The target is a DUF413 domain-containing protein from Gammaproteobacteria, possibly just one domain of it.

Target sequence: MSETAFRQGKKRFFDTKKFPRGFAKSGDFTLAEEDILTRYGDTMLGLESGELQPENADEEHFLKVLANPELAENKLEKAWFVVGVIFNAIRLV

Starting antibody Fv, numbered sequentially along each chain, with binder residues marked VH or VL below: VH: EVQLVESGGGLVQPDGSLRLSCAVSGYIITSNDNLNWIRQTPGKGLEWVASVYGPDYTNYNPSVKGRITISRDGSKNTFYLQMNSLRAEDTAVYYCAKSLIRYGLYWLAVWGQGTLVTVSS VL: DIQLTQSPSSLSASVGDRVTITCRASKSISEYGRNNLNWYQQKPGRAPKLLIYAVDELQSGVPSRFSGSGSGTHFTLTISSLQPEDFATYYCQQYSYGSWTFGQGTKVEIK

In silico complex, binder last:
Amino acid sequence: MSETAFRQGKKRFFDTKKFPRGFAKSGDFTLAEEDILTRYGDTMLGLESGELQPENADEEHFLKVLANPELAENKLEKAWFVVGVIFNAIRLV
Amino acid sequence: EVQLVESGGGLVQPDGSLRLSCAVSGYIITSNDNLNWIRQTPGKGLEWVASVYGPDYTNYNPSVKGRITISRDGSKNTFYLQMNSLRAEDTAVYYCAKSLIRYGLYWLAVWGQGTLVTVSS
Amino acid sequence: DIQLTQSPSSLSASVGDRVTITCRASKSISEYGRNNLNWYQQKPGRAPKLLIYAVDELQSGVPSRFSGSGSGTHFTLTISSLQPEDFATYYCQQYSYGSWTFGQGTKVEIK
Repeated sequence: MSETAFRQGKKRFFDTKKFPRGFAKSGDFTLAEEDILTRYGDTMLGLESGELQPENADEEHFLKVLANPELAENKLEKAWFVVGVIFNAIRLV
Repeated sequence: EVQLVESGGGLVQPDGSLRLSCAVSGYIITSNDNLNWIRQTPGKGLEWVASVYGPDYTNYNPSVKGRITISRDGSKNTFYLQMNSLRAEDTAVYYCAKSLIRYGLYWLAVWGQGTLVTVSS
Repeated sequence: DIQLTQSPSSLSASVGDRVTITCRASKSISEYGRNNLNWYQQKPGRAPKLLIYAVDELQSGVPSRFSGSGSGTHFTLTISSLQPEDFATYYCQQYSYGSWTFGQGTKVEIK
């Protein structure tokens, strides 16, 4: 994890619309995933939206993984897709 | 406020070439911007043609068999679709569309009005 | 290669009717458990307009009478009470495995 050139966000990342009590209290994420999302999520969102430009090979690879998730190589990239899973997961009663 | 305007359509002979433009307004395009070309034939549905997702990642519908190249020119705030070796089956209205992305989920949020390409026989 | 088949291909309905359109994928479009399935409305002479993204998320400005559901290979668009402005063609669309696929469309006409 600490070996990535991926920029940490300038602030901790939250998604208050989908996770009003935060990622940790949702019960949907591992500790490692929650740490990744909190530390890198703002940057990942900025790269996704185009508000940030990639500054290194890790960030450029992340953009390729967004278009084709089969290219995912590391926990940072995979953690982002876990949010997408929760975002539209089947809800069992 | 984001707007896309296609241009460059028209009548072209078989085996001819044509370059379509997608002019972007409302923001300045960047190297990691995405753009998609979608076409629609009369009486048929929508067909994806080509996409660019970043500085070195493009993807094409196999049906266009390497005859088509998508590109961008940041100085003109414009994306292009270069179409070569045109065939009658390429006759369609061509739309450009910008996707929005969230958590790796994609949807086509903004569409241009379309430009008609007619390949005469 | 994923194909999307909509049912029905066309329908006639009256204002106030409940309308249900289905979209079936030739194989599961759940990519890492995510369903990248969207719905568009297109009126004659106009470009498609986004209605629903990510299966069930309503686009801003779209009336709440529109809703989506489904997963895997079966997805549904529902209009709870059809209005005059809803007579149009509706398309489902997926993005998985690096490519976009559209359904053939469902035309909703006035009865």

Every structure and outcome here is a prediction, and none rests on a binding measurement.

Problem. The first candidate combines VH G104L and L105Q in CDR-H3 with VL R34Y in CDR-L1 and V55L in CDR-L2. VH Gly104 makes a backbone hydrogen bond to target Glu48, and VH Leu105 rests on target Phe87. VL Arg34 lies against target Phe81, Gly84 and Val85, while VL Val55 grazes Asn88. How does it compare with the start?

Solution. It outperforms the start in silico and becomes the running best. VH Leu104 keeps the backbone bond and adds packing against target Leu66, Trp80, Phe81 and Gly84. VH Gln105 hydrogen-bonds to target Asn88, and VL Tyr34 meets Phe81 and Asn88. Filling a hydrophobic space that glycine left empty probably helps, though all four substitutions share the result.

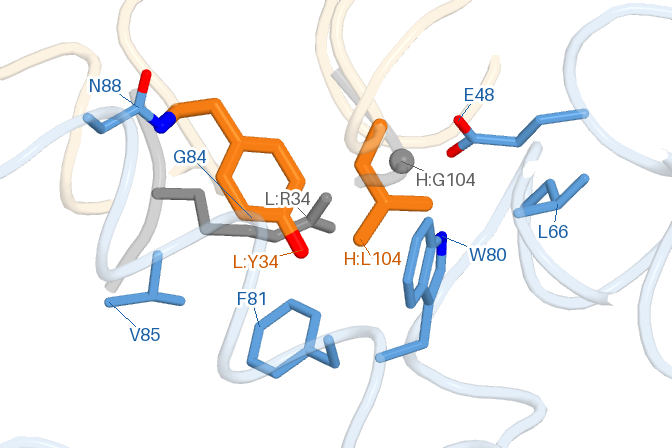
VH G104L and VL R34Y near target Glu48, Leu66, Trp80, Phe81 and Asn88, with old side chains gray, new ones orange and target residues blue. These views use one predicted model apiece and draw its polar contacts as dashes; some don't hold up in repeat predictions, and the text doesn't count them.

Problem. Consider VH P55S, L100S, Q105A and Y106F. In CDR-H3, Gln105 bonds to target Asn88, Tyr106 bonds to the backbone of target Leu66 and Ala67, and Leu100 has no stable contact. Pro55 in CDR-H2 brushes target Leu63. What follows?

Solution. The candidate performs on a par with the running best, which stays. VH Phe106 still packs on target Leu66 and Ala67, while VH Ala105 hardly reaches Asn88. The lost hydrogen bonds appear dispensable here.

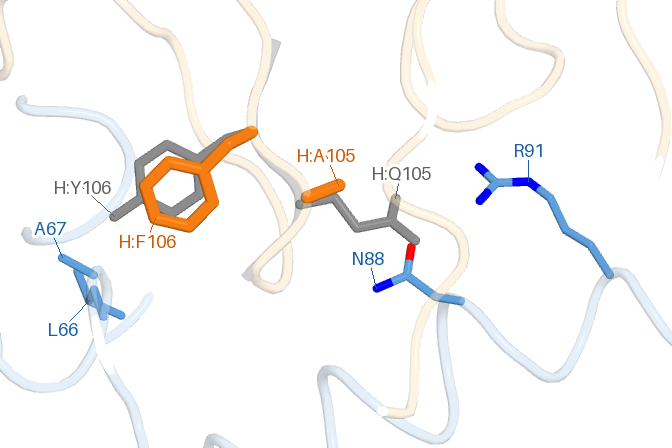
VH Y106F and Q105A beside target Leu66, Ala67, Asn88 and Arg91.

Problem. Take VH S31N and Y103F with VL N35L and D56W. VH Tyr103, in CDR-H3, sits among target Phe13, Leu45, Trp80, Val83 and Phe87 and hydrogen-bonds to Asp15. VH Ser31 skims target Gln53 and Pro54. VL Asn35 bonds to target Asn88, and VL Asp56 pairs with Arg91. Does the prediction move?

Solution. It stays about level, so nothing carries forward. VH Phe103 loses target Asp15 and Phe13 but keeps the other hydrophobic neighbours, suggesting that the ring matters more than its hydroxyl. VL Trp56 trades the salt bridge for packing on target Arg91.

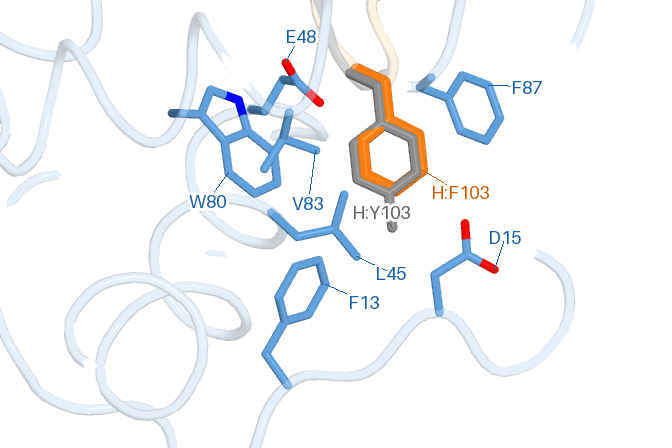
VH Y103F among target Phe13, Asp15, Leu45, Trp80 and Phe87.

Problem. This candidate carries VH L35F, Y53F and L100S with VL Y32K. Of the old residues, only VH Tyr53 in CDR-H2 holds a steady contact, with target Ala67. How does it fare?

Solution. It outperforms the running best in silico and replaces it. VH Phe53 stays on target Ala67, and VL Lys32 in CDR-L1 reaches Val85. Elsewhere, VL Asn36 bonds to target Asn88 and VL Glu57 pairs with Lys18. VH Phe35 and Ser100 make no stable target contact, so any effect of theirs is presumably indirect.

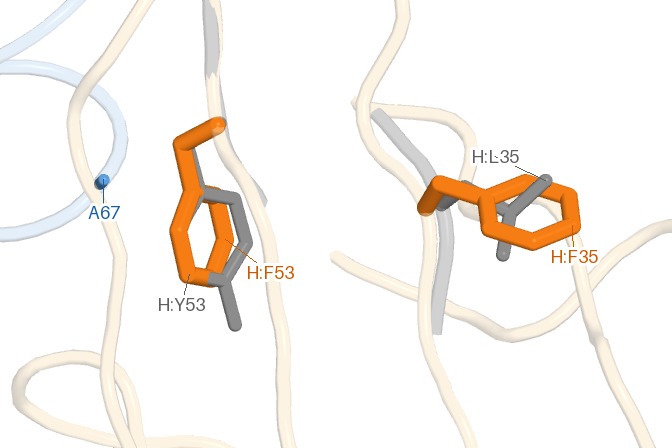
VH Y53F and L35F, shown with target Ala67.

Problem. Try VH D56Y and Y106F with VL G33A. VH Asp56 in CDR-H2 forms a salt bridge with target Lys64, VH Tyr106 bonds to the target backbone at Leu66 and Ala67, and VL Gly33 has no steady partner. What changes?

Solution. The candidate matches the running best and is set aside. VH Tyr56 packs against target Glu60, Leu63 and Lys64, perhaps offsetting the lost charge pair. VH Phe106 again keeps target Leu66 without a hydroxyl.

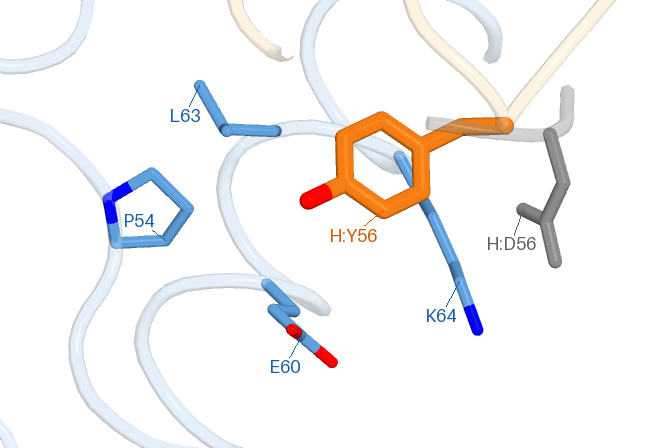
VH D56Y near target Pro54, Glu60, Leu63 and Lys64.

Problem. What do VH R102K and Y103L do alongside VL I29L and Y97H? VH Arg102 leans on target Leu45, and VH Tyr103 occupies its aromatic pocket. VL Ile29 grazes target Asn88, and VL Tyr97 in CDR-L3 touches Glu70.

Solution. Together they underperform in silico. VH Leu103 retains target Leu45, Trp80 and Phe87 but loses Phe13, Val83 and Asp15, so it probably underfills the pocket. VH Lys102 and VL His97 also give up their predecessors' packing.

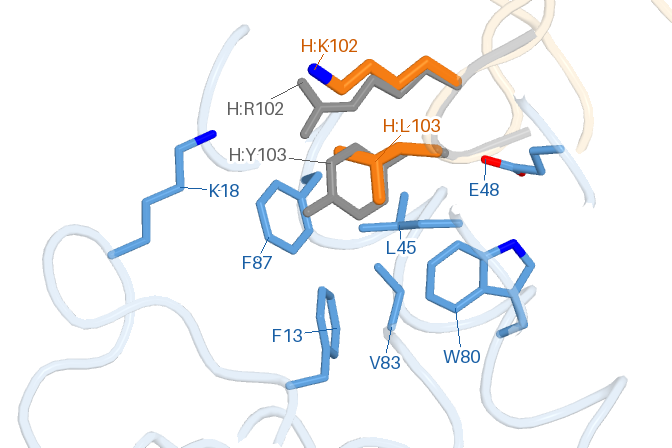
VH Y103L and R102K near target Phe13, Leu45, Glu48, Trp80 and Phe87.

Problem. Suppose VH F53Y, Y103R and L104G join VL Q59G. VH Phe53 touches target Ala67, VH Tyr103 and Leu104 both pack on Trp80, and VL Gln59 has no stable contact. What is expected?

Solution. The candidate underperforms by a wide margin in silico, with no reliable binding pose. A likely reason is that arginine brings charge into a hydrophobic pocket while glycine empties the neighbouring space.

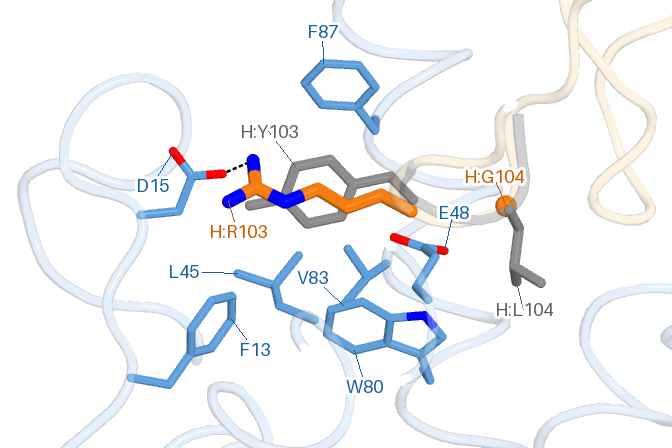
VH Y103R and L104G with target Asp15, Glu48, Trp80 and Phe87.

Problem. Here are VH R102V, L104T and Q105V with VL Y34T. The three VH residues contact target Leu45, the Leu66–Trp80 patch, and Phe87 and Asn88, respectively. VL Tyr34 also bonds to target Asn88. Where does this candidate land?

Solution. It underperforms the running best in silico. VH Thr104 no longer reaches target Leu66, and neither VH Val105 nor VL Thr34 bonds to Asn88. Shorter side chains may leave the interface less well filled.

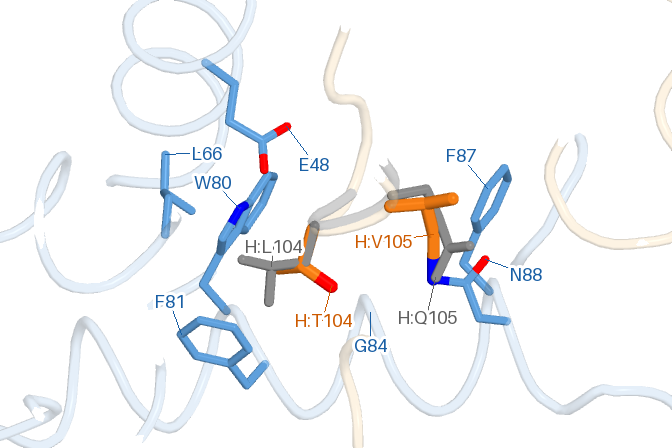
VH L104T and Q105V beside target Leu66, Trp80, Phe87 and Asn88.

Problem. Consider VH Y57G and R102S with VL Y34S and Y97V. The old residues touch target Ala67, Leu45, Asn88 and Glu70, in that order. What is the effect?

Solution. In silico it underperforms badly, and its placement is uncertain. Shrinking four large side chains plausibly removes too much contact surface.

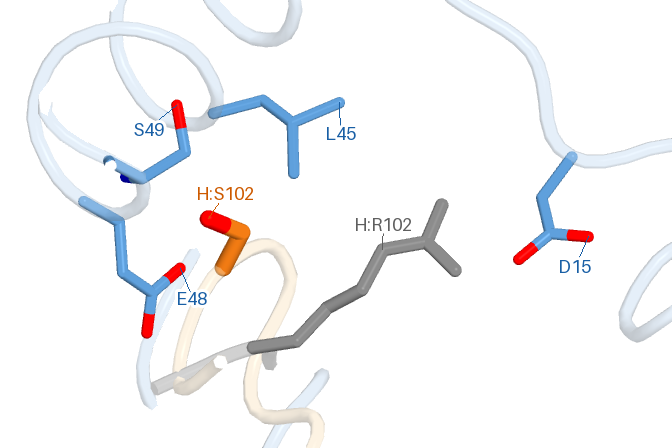
VH R102S near target Asp15, Leu45, Glu48 and Ser49.

Problem. This set comprises VH F53N, I101V and L104I with VL S30T. VH Phe53 rests on target Ala67, VH Ile101 on Glu48 and Leu66, and VH Leu104 on the Leu66–Trp80 patch. VL Ser30 touches target Leu92. How does it compare?

Solution. It underperforms heavily in silico and yields no dependable pose. Losing the ring at VH 53 or changing the branching at VH 104 could spoil the fit, but no contacts are available to decide.

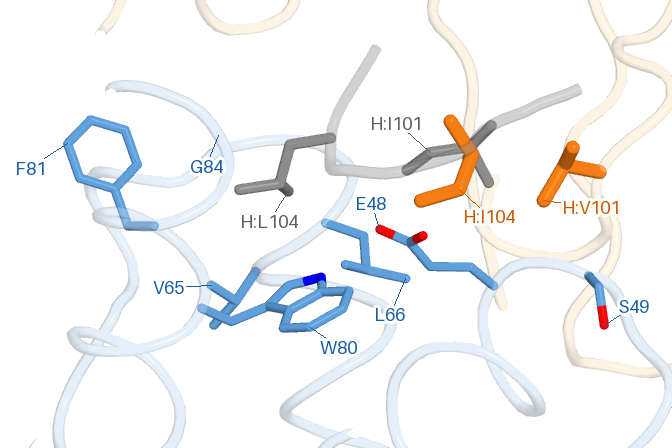
VH L104I and I101V, laid onto the earlier design's pose, near target Glu48, Leu66 and Trp80.

Problem. Take VH F53I and I101Y with VL L55E. VH Phe53 contacts target Ala67, VH Ile101 contacts Glu48 and Leu66, and VL Leu55 lies against Arg91. What happens?

Solution. The candidate greatly underperforms in silico, without a trustworthy pose. Tyrosine may be too bulky at VH 101, although the lost ring at VH 53 is another suspect.

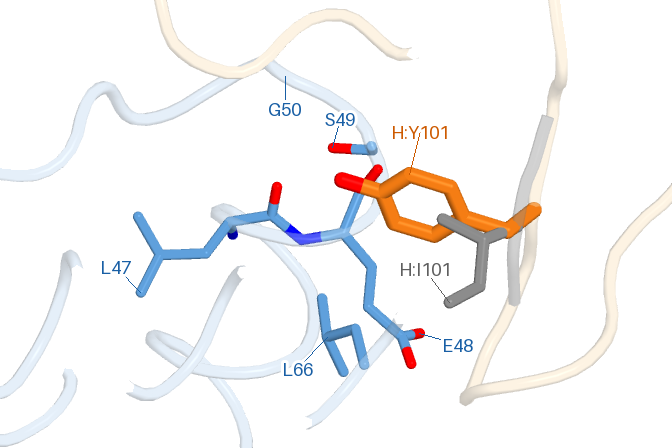
VH I101Y, laid onto the earlier design's pose, near target Glu48, Ser49 and Leu66.

Problem. Now VH S31M accompanies VL I29Y and Y95K. VH Ser31 in CDR-H1 only skims target Pro54 and Leu63, and VL Ile29 grazes Asn88. VL Tyr95 in CDR-L3 bonds to the backbone of target Ala67. How does the candidate do?

Solution. It outperforms in silico and becomes the running best. VH Met31 packs on target Pro54 and Leu63, which likely suit its long nonpolar side chain. Neither new VL residue holds a steady contact, but VL Tyr97 gains target Pro69 and Phe81, so the credit cannot go to methionine alone.

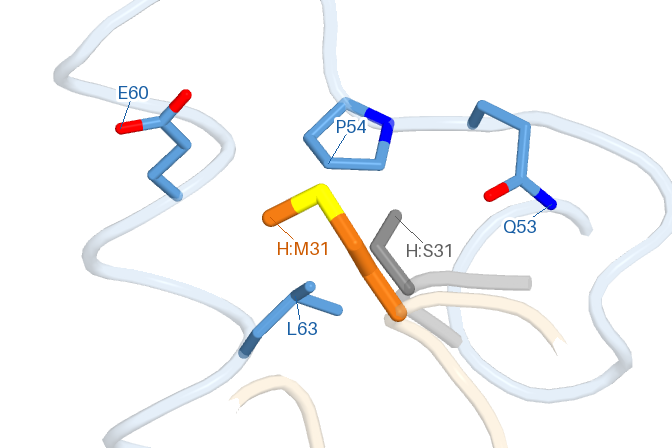
VH S31M beside target Gln53, Pro54, Glu60 and Leu63.

Problem. Consider VH F53L, I101K and Y103M with VL Y34A. VH Phe53 and Ile101 both touch target Leu66, VH Tyr103 fills the pocket by Phe13 and Phe87, and VL Tyr34 rests on Pro69. What results?

Solution. This candidate underperforms sharply in silico. VH Met103 shifts to target Val65, Leu66, Trp80 and Phe81, and VH Lys101 bonds to the Ser49 backbone. VH Leu53 and VL Ala34 lose their packing. The move suggests that the aromatic ring helps hold CDR-H3 in place.

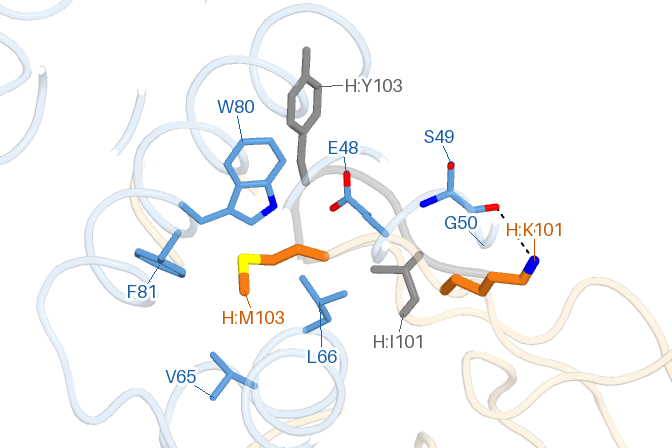
VH Y103M and I101K, with the old binder laid onto the new pose, near target Glu48, Ser49, Leu66 and Trp80.

Problem. How do VH T58I, R102P, Y103R and Q105L fare? Thr58 has no steady partner, Arg102 brushes target Leu45 and Glu48, Tyr103 sits in its pocket, and Gln105 packs and bonds at target Phe87.

Solution. They underperform severely in silico, leaving no credible pose. Arginine again replaces the pocket's ring, and proline may distort the loop.

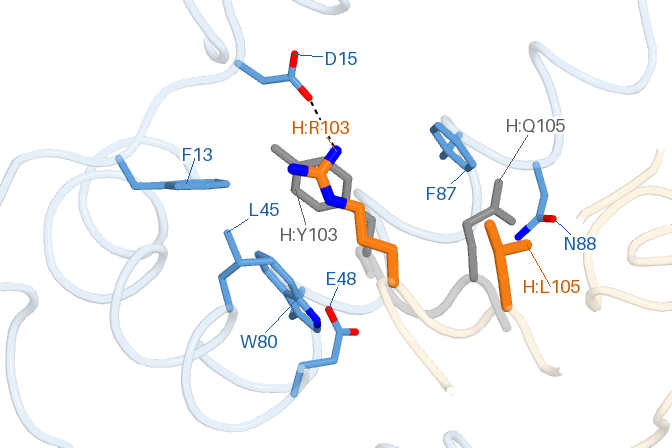
VH Y103R and Q105L with target Asp15, Trp80, Phe87 and Asn88.

Problem. Try VH F53M and L104V with VL N35L and A54D. Both VH residues pack on target Leu66, VL Asn35 grazes Asn88, and VL Ala54 has no stable contact. What is the outcome?

Solution. The candidate underperforms in silico. VH Met53 and Val104 both lose target Leu66, which seems to outweigh a new salt bridge between VL Asp54 and target Lys18.

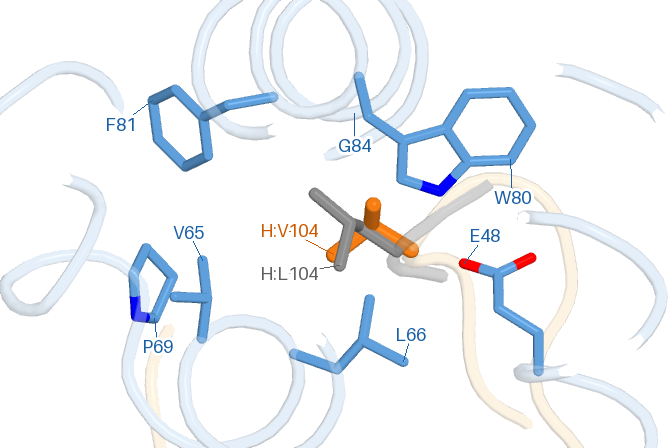
VH L104V near target Glu48, Leu66, Trp80 and Gly84.

Problem. This candidate pairs VH N32D with VL N35F, D56Q and Y97F. VH Asn32 in CDR-H1 hydrogen-bonds to target Gln53 and the backbone of Leu47 and Leu52. VL Tyr97 packs on target Pro69, Glu70 and Phe81, while VL Asn35 and Asp56 make little contact. How does it perform?

Solution. It underperforms by far in silico. VH Asp32 loses those hydrogen bonds, probably because a carboxylate cannot donate to backbone carbonyls as an amide can. VL Phe97 keeps only target Glu70.

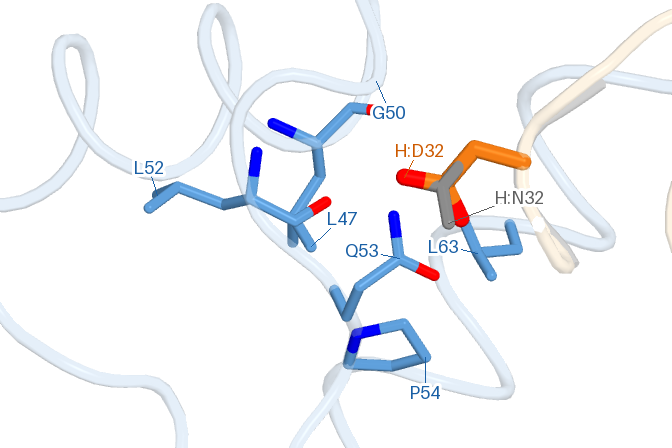
VH N32D among target Leu47, Gly50, Leu52, Gln53 and Leu63.

Problem. Take VH F53V, I101Y and Q105Y with VL N36S. VH Phe53 and Ile101 flank target Leu66, VH Gln105 engages Phe87, and VL Asn36 brushes Asn88. What do they yield?

Solution. The candidate strongly underperforms in silico. VH Val53 loses target Leu66, and VH Tyr105 trades Phe87 for Asn88. VH Tyr101 keeps its predecessor's partners, so the contacts only partly explain the drop.

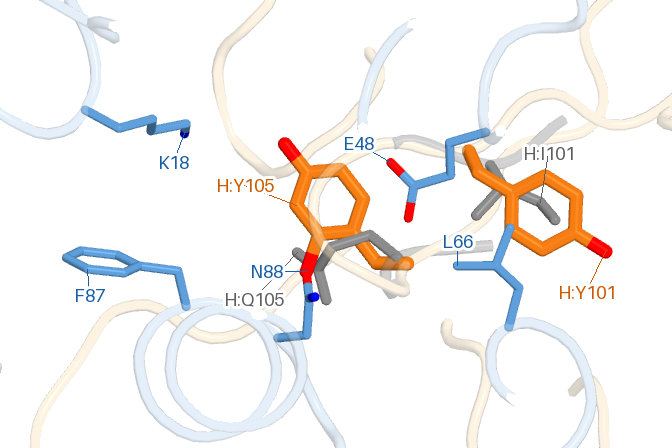
VH I101Y and Q105Y near target Glu48, Leu66, Phe87 and Asn88.

The best design overall carries VH S31M, L35F, Y53F, L100S, G104L and L105Q with VL I29Y, Y32K, R34Y, V55L and Y95K. It far outperforms the start in silico, with a confidently predicted interface.

Final sequence: VH: EVQLVESGGGLVQPDGSLRLSCAVSGYIITMNDNFNWIRQTPGKGLEWVASVFGPDYTNYNPSVKGRITISRDGSKNTFYLQMNSLRAEDTAVYYCAKSSIRYLQYWLAVWGQGTLVTVSS VL: DIQLTQSPSSLSASVGDRVTITCRASKSYSEKGYNNLNWYQQKPGRAPKLLIYALDELQSGVPSRFSGSGSGTHFTLTISSLQPEDFATYYCQQKSYGSWTFGQGTKVEIK

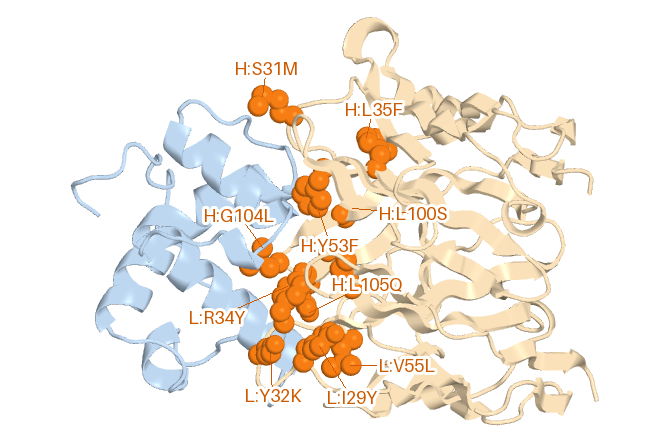
The final complex, with the target pale blue, the binder pale orange and side chains that differ from the start as orange spheres.

The predictions favor an aromatic ring at VH 103, among target Phe13, Leu45, Trp80, Val83 and Phe87, and leucine at VH 104, spanning target Leu66, Trp80 and Gly84. Both also bond to target Glu48 through the backbone. Around them, the favored residues are an aromatic at VH 53 and isoleucine at VH 101 against target Leu66, an amide at VH 32 for the Leu47–Gln53 stretch, and methionine at VH 31 over Pro54 and Leu63. Tyrosines at VL 34 and 97 cover target Pro69.

The hydroxyls of VH Tyr103 and Tyr106 look optional. Because substitutions came in groups, each preference is an inference, but the predictions argue against nonaromatic residues at VH 53 or 103, smaller or beta-branched residues at VH 104, tyrosine at VH 101 and an acid at VH 32.